The starting design is an antibody Fv set against a largely helical surface of a DUF86 domain-containing protein from Cellulomonas. All structures and binding effects described here are predicted by computation, not measured in a laboratory.

Target sequence: MSTPAERATRALADVARLLDVADRIVARGYDEFVGDDEIAYLATKALLIDLQTACGAFDEEFRAARPRVPWRELKRIRDRLAHHDVSIDKDLLWNVLVRELPVLRADLLAPDR

Starting design: VH: QVQLVQSGAEVKKPGSSVKVSCKASGYTDEYAFYSWVRQAPGQGLEWMGRIRLAYGSTNYAQKFQGRVTITADKSTSTAYMELSSLRSEDTAVYYCARTEYDFRDLSLNEYWGQGTTVTVSS VL: QSVLTQPPSASGTPGQRVTISCSGSSSDLGGYLINWYQQLPGTAPKLLIYDNELRPRGVPDRFSGSKSGTSASLAISGLQSEDEADYYCAAKNLRNSREVFGGGIKLTVL

Predicted starting complex, target first:
Amino acid sequence: MSTPAERATRALADVARLLDVADRIVARGYDEFVGDDEIAYLATKALLIDLQTACGAFDEEFRAARPRVPWRELKRIRDRLAHHDVSIDKDLLWNVLVRELPVLRADLLAPDR
Amino acid sequence: QVQLVQSGAEVKKPGSSVKVSCKASGYTDEYAFYSWVRQAPGQGLEWMGRIRLAYGSTNYAQKFQGRVTITADKSTSTAYMELSSLRSEDTAVYYCARTEYDFRDLSLNEYWGQGTTVTVSS
Amino acid sequence: QSVLTQPPSASGTPGQRVTISCSGSSSDLGGYLINWYQQLPGTAPKLLIYDNELRPRGVPDRFSGSKSGTSASLAISGLQSEDEADYYCAAKNLRNSREVFGGGIKLTVL
Repeated sequence: MSTPAERATRALADVARLLDVADRIVARGYDEFVGDDEIAYLATKALLIDLQTACGAFDEEFRAARPRVPWRELKRIRDRLAHHDVSIDKDLLWNVLVRELPVLRADLLAPDR
Repeated sequence: QVQLVQSGAEVKKPGSSVKVSCKASGYTDEYAFYSWVRQAPGQGLEWMGRIRLAYGSTNYAQKFQGRVTITADKSTSTAYMELSSLRSEDTAVYYCARTEYDFRDLSLNEYWGQGTTVTVSS
Repeated sequence: QSVLTQPPSASGTPGQRVTISCSGSSSDLGGYLINWYQQLPGTAPKLLIYDNELRPRGVPDRFSGSKSGTSASLAISGLQSEDEADYYCAAKNLRNSREVFGGGIKLTVL
């Protein structure tokens, strides 16, 4: 049975890997994201589900120490995505990628300050 | 709170162009977008197009492709819709709407202008 | 094409639950997000429901939306006299981001 610190270390690595994928999606640009090719749209939905799953390894003490992390927003998006018939507006997902995920990276993965 | 004020009524001749403005006041979100919707007298709503403020990218209804141009000026918080080659059937009230997402509760805020009457008569 | 069809009118009495429908004329609505708008006489439209089922802030929970197969519905429970208005569905195509409005339905509260 792993300790809370060991689970947090693995979850932070998973979050970092997933955020690197998000950066690649953003680097392809807004016009490609909202265009006819659904690859980035579907990848973003899967990414956000996996991101919330990785965040599930953090306990309440860990989360309370990091109140600027958008814990609630990420969970709300994941809960909506869990419904198999849900289509989500591409502009909503894009704004998560460009507005919410940079906050997550800064507040969760940056050096202690 | 955002308020949208549109430019005043216009009377135009067939074949000319009209450009309607829509100025936002109050706090504005750079990731918002503007939509343009018209309504002919006694008729339903008709979507014309939208612009994403942050990127300047547009989508137009197929019916208006080639005749409509939607632009925005971020420095003045103003969107514009220009419709060219006007015909009598373009007589309508033209509305702008500004849409913003609040990601903290997954809510959407949408604000509508008062409408601009454009009359096209020979 | 994805022309939306709405009945031209509906009616109900105060307190009743009414359902207003919106149908794709030749295909299912699987690739679309459905919005619902209320338009009171002489005013700009107001968004009631977006993305099939979500309510903006300030819209009472007696308004609800759903989408299934080839149709979408707006339900109004606890009908009130101020609900007398024109109601429009709109479909946003997820592939090309174009939208189309239905023809509108006049709801009369008797």

Residues are numbered sequentially along each chain. Heavy-chain CDR-H3 lies across the target helices bearing R76 and V96, while CDR-H1 meets target R99 and CDR-H2 meets target Y30, D91 and W94. The light chain covers target R80 and the stretch from S87 to D91. This design is the first incumbent, the best design so far, on which each step builds and against which it is judged.

The first step is heavy-chain Y31A, replacing a CDR-H1 tyrosine that rests against target N95, V98 and R99. Due to Y31A, the predicted interaction is undermined, and the tyrosine stays. The variant cannot be placed reliably on the target, but alanine is probably too short to cover the surface the ring occupies.

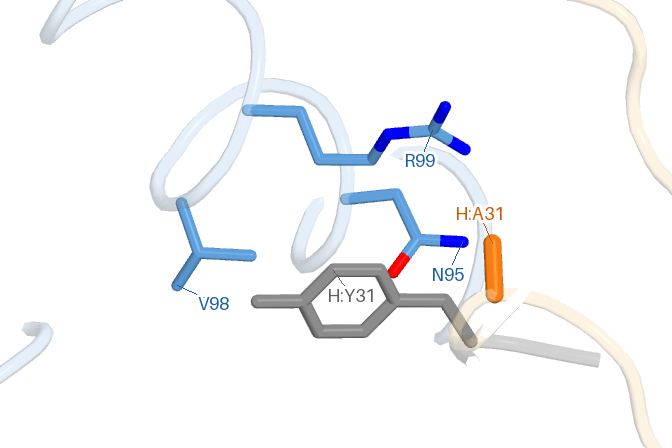
Heavy-chain Y31A is overlaid on the earlier pose, with the old side chain gray, the new one orange, and target N95, V98 and R99 blue. These views use one predicted model apiece and draw its polar contacts as dashes; only those that persist from model to model count as bonds in the text.

Heavy-chain F103T replaces a CDR-H3 phenylalanine that contacts target V96 and E100. With F103T in place, modelled binding falls sharply, and the incumbent stands. No dependable bound structure emerges. A small, polar threonine plausibly offers too little hydrophobic surface to this helix.

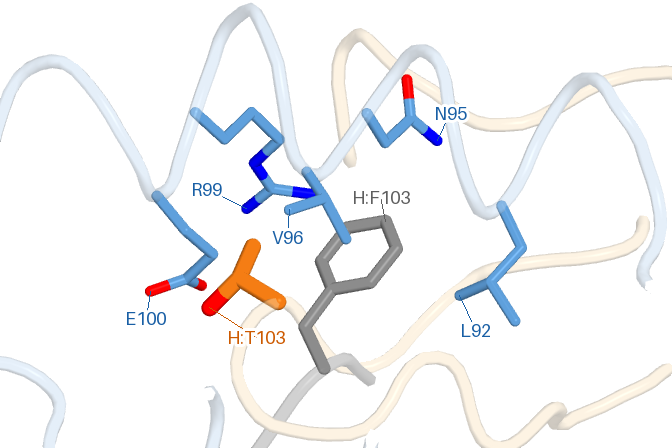
Heavy-chain F103T is overlaid on the earlier pose near target V96 and E100.

Heavy-chain F103L exchanges the same ring, against target V96 and E100, for leucine. The predicted effect on binding is strongly favorable, and the variant becomes the incumbent. Leucine keeps those contacts and also reaches target N95 and R99. Elsewhere, heavy-chain S57 gains a hydrogen bond to target D31, heavy-chain L106 a backbone hydrogen bond to target R80, and light-chain L94 a contact with target S87. A branched aliphatic group seems to fit the helix better than a flat ring, perhaps letting the other loops settle.

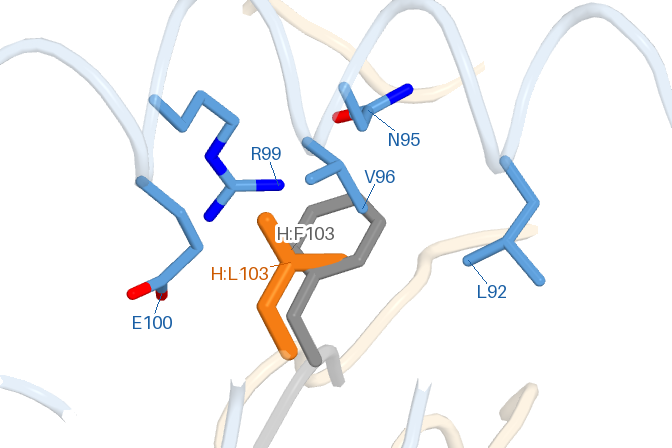
Heavy-chain F103L is shown with target N95, V96, R99 and E100.

Light-chain K92Y replaces a CDR-L3 lysine that forms a salt bridge with target D89. With K92Y applied, binding is expected to be greatly reduced, so lysine is retained. The new contacts are uncertain, but a neutral, bulky tyrosine cannot supply the charge that this acidic patch appears to need.

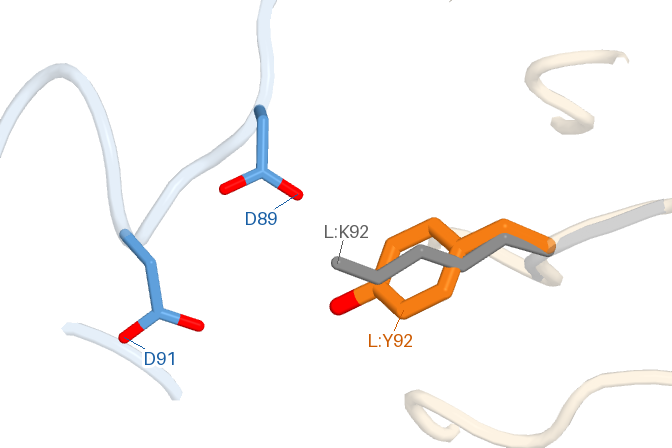
Light-chain K92Y is overlaid on the earlier pose beside target D89 and D91.

Heavy-chain L103Y alters the leucine lying against target N95, V96, R99 and E100. The variant's computed affinity decreases steeply, and leucine remains. Although the complex is not reliably modelled, the series suggests a site selective for size and shape: threonine is too small or polar, and both aromatic rings fit less well than leucine.

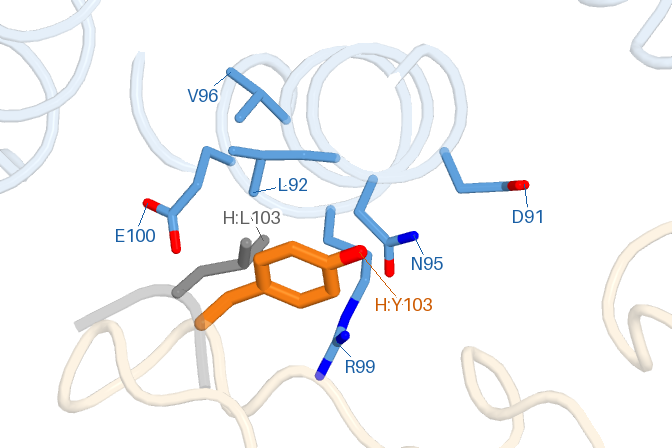
Heavy-chain L103Y is overlaid on the earlier pose among target N95, V96, R99 and E100.

The next step combines heavy-chain Y31I and L106W. In the incumbent, Y31 touches target V98 and R99, while L106 in CDR-H3 nestles against target R76, I77 and R80, with a backbone hydrogen bond to R80. Due to this pair, the predicted interaction is severely undermined, and neither replacement is kept. No trustworthy pose results. Tryptophan may crowd its site, or isoleucine may fail to stand in for the tyrosine ring, but the effects cannot be separated.

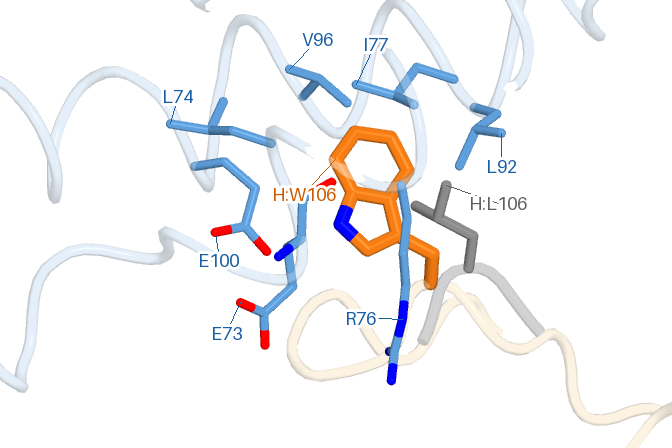
Heavy-chain L106W is shown with target E73, R76, I77 and L92.

Light-chain L54R changes a CDR-L2 leucine that only grazes target R80. With L54R in place, computed binding falls far below that of the incumbent, which is unchanged. The arginine's position is unresolved, though repulsion from target R80 is a reasonable explanation. Even a marginal contact can restrict which charges a position accepts.

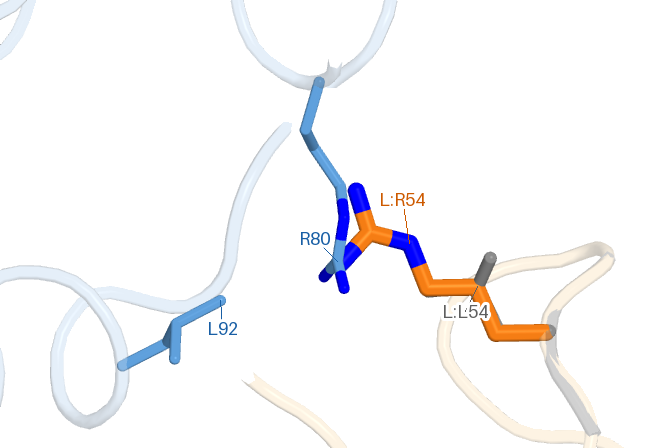
Light-chain L54R is overlaid on the earlier pose near target R80 and L92.

Heavy-chain L106K puts lysine in place of the leucine beside target R76, I77 and R80. Its modelled effect on binding is strongly unfavorable, and it is discarded. The variant has no well-defined placement. Probably it both weakens hydrophobic contact with target I77 and brings a positive charge close to the flanking arginines.

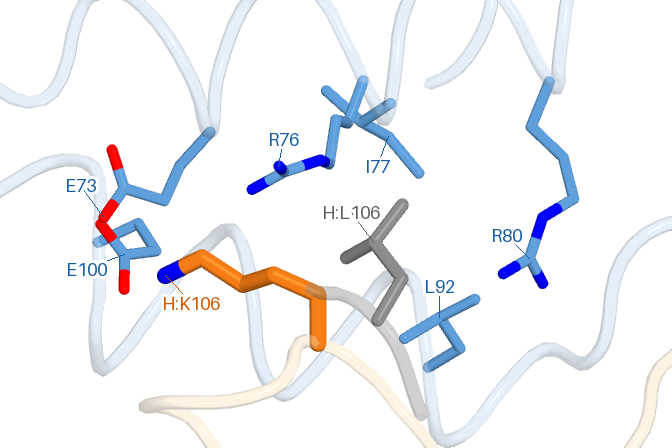
Heavy-chain L106K is overlaid on the earlier pose beside target R76, I77 and R80.

Heavy-chain F33I and light-chain L94N come together. F33, in CDR-H1, has no consistent target contact, whereas L94, in CDR-L3, touches target S87 and makes a backbone hydrogen bond to target K90. With both applied, binding is predicted to be enhanced, and both enter the incumbent. Heavy-chain I33 now rests on target D91. Light-chain N94 keeps the bond to K90 and trades the S87 contact for a hydrogen bond to the backbone of target I88. An amide plausibly suits this loop's available backbone groups, but either replacement could account for the gain.

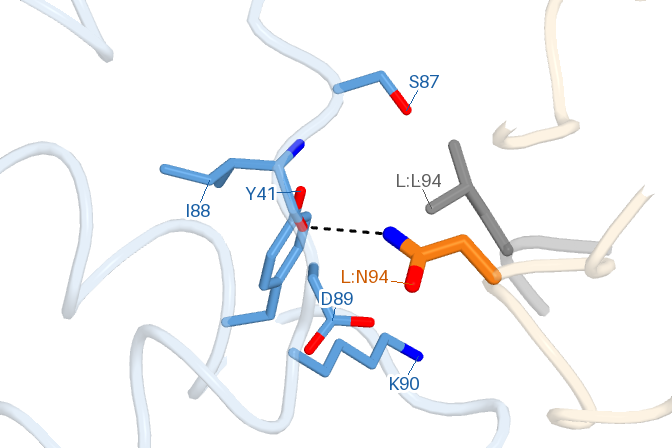
Light-chain L94N is shown with target Y41, S87, I88 and K90.

Heavy-chain L106E introduces an acid where leucine meets target R76, I77 and R80. The variant's predicted affinity decreases, and leucine is kept. Glutamate touches target R76 and forms a salt bridge with it, but loses I77 and R80. Among other shifts, heavy-chain L103 leaves target N95 and R99 and picks up E73. Complementary charge may explain why the penalty is milder than for lysine, yet it apparently cannot replace leucine's packing.

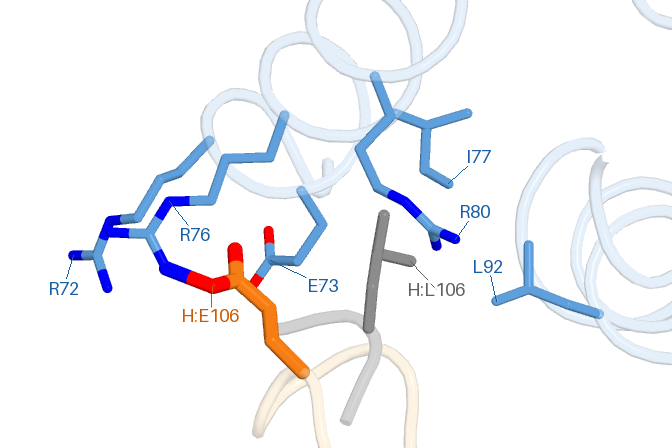
Heavy-chain L106E is shown with target R76, I77 and R80.

Heavy-chain R52S shortens a CDR-H2 arginine that lies against target Y30, hydrogen bonds to it, and forms a salt bridge with target D91. Due to R52S, the modelled interaction is reinforced, and the replacement is carried forward. Serine retains only the packing against Y30, while heavy-chain R50 takes up a hydrogen bond to that tyrosine, and heavy-chain Y101 shifts its packing from target D91 to D89. The smaller residue may relieve crowding between neighboring arginines, freeing R50 to engage the target.

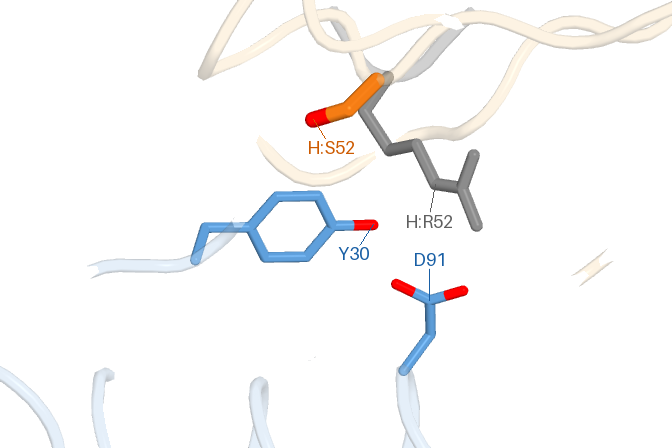
Heavy-chain R52S is shown with target Y30 and D91.

Light-chain E53N replaces a CDR-L2 glutamate that touches and hydrogen bonds to target H84. With E53N in place, predicted binding stays about level, and the incumbent holds. Asparagine makes no persistent target contact, which suggests that the H84 interaction contributes little overall.

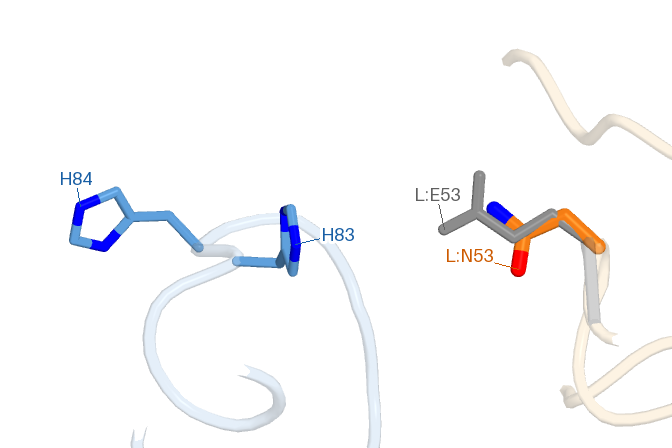
Light-chain E53N is shown with target H83 and H84.

Heavy-chain R104E reverses the charge of a CDR-H3 residue that makes a backbone hydrogen bond to target R76. The computed effect on binding is essentially null, and arginine stays. The bond survives, and heavy-chain Y101 gains contacts with target D91 and N95. An interaction made through the backbone is probably insensitive to side-chain charge.

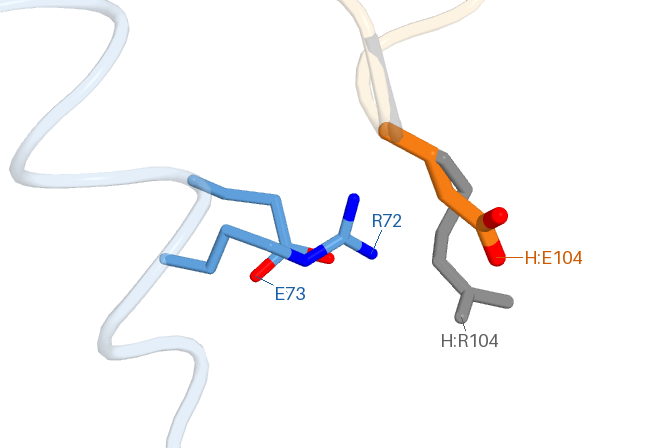
Heavy-chain R104E is shown with target R72 and E73.

Another step pairs heavy-chain I33P with light-chain E53M, replacing the isoleucine on target D91 and the glutamate bonded to target H84. With these applied, binding is expected to be much reduced, and neither is adopted. The bound arrangement is uncertain. Since E53N loses the H84 contact at little cost, distortion of CDR-H1 by proline is a plausible cause, although methionine cannot be excluded.

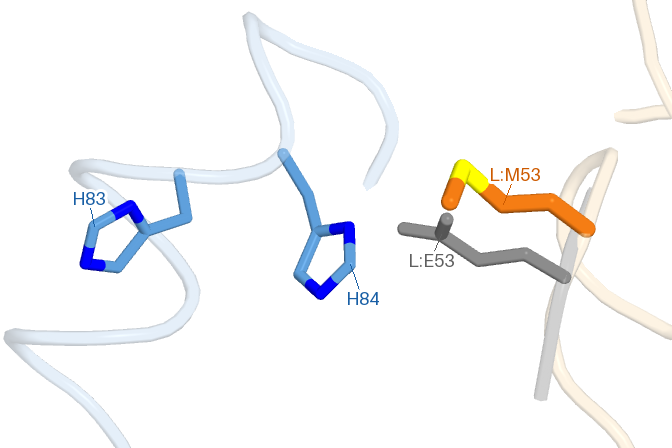
Light-chain E53M is shown with target H83 and H84.

The best design overall carries heavy-chain F33I, R52S and F103L with light-chain L94N. It is predicted to bind far better than the start, and its interface is modelled with confidence.

Final design: VH: QVQLVQSGAEVKKPGSSVKVSCKASGYTDEYAIYSWVRQAPGQGLEWMGRISLAYGSTNYAQKFQGRVTITADKSTSTAYMELSSLRSEDTAVYYCARTEYDLRDLSLNEYWGQGTTVTVSS VL: QSVLTQPPSASGTPGQRVTISCSGSSSDLGGYLINWYQQLPGTAPKLLIYDNELRPRGVPDRFSGSKSGTSASLAISGLQSEDEADYYCAAKNNRNSREVFGGGIKLTVL

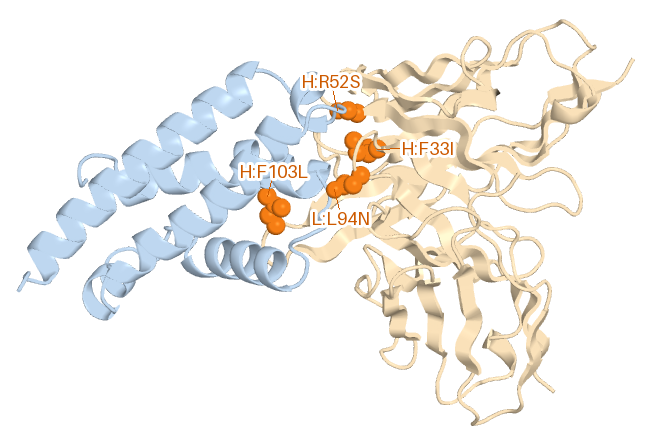
The final complex is shown with the target pale blue, the binder pale orange, and side chains that differ from the start as orange spheres.

For this target, the predictions favor medium-sized aliphatic side chains against the helices, with leucine the best residue tried at heavy-chain 103 and 106. Around them, they favor tyrosine at heavy-chain 31 against target V98 and R99, a positive charge at light-chain 92 for target D89, and a small residue at heavy-chain 52, with nearby R50 engaging target Y30 and D91. Heavy-chain I33 and light-chain N94 are supported as a pair, while heavy-chain 104 tolerates glutamate and light-chain 53 tolerates asparagine. The predictions disfavor aromatic rings or threonine at heavy-chain 103, either charge at heavy-chain 106, and arginine at light-chain 54 beside target R80. More tentatively, they also argue against tryptophan at heavy-chain 106 and proline at heavy-chain 33.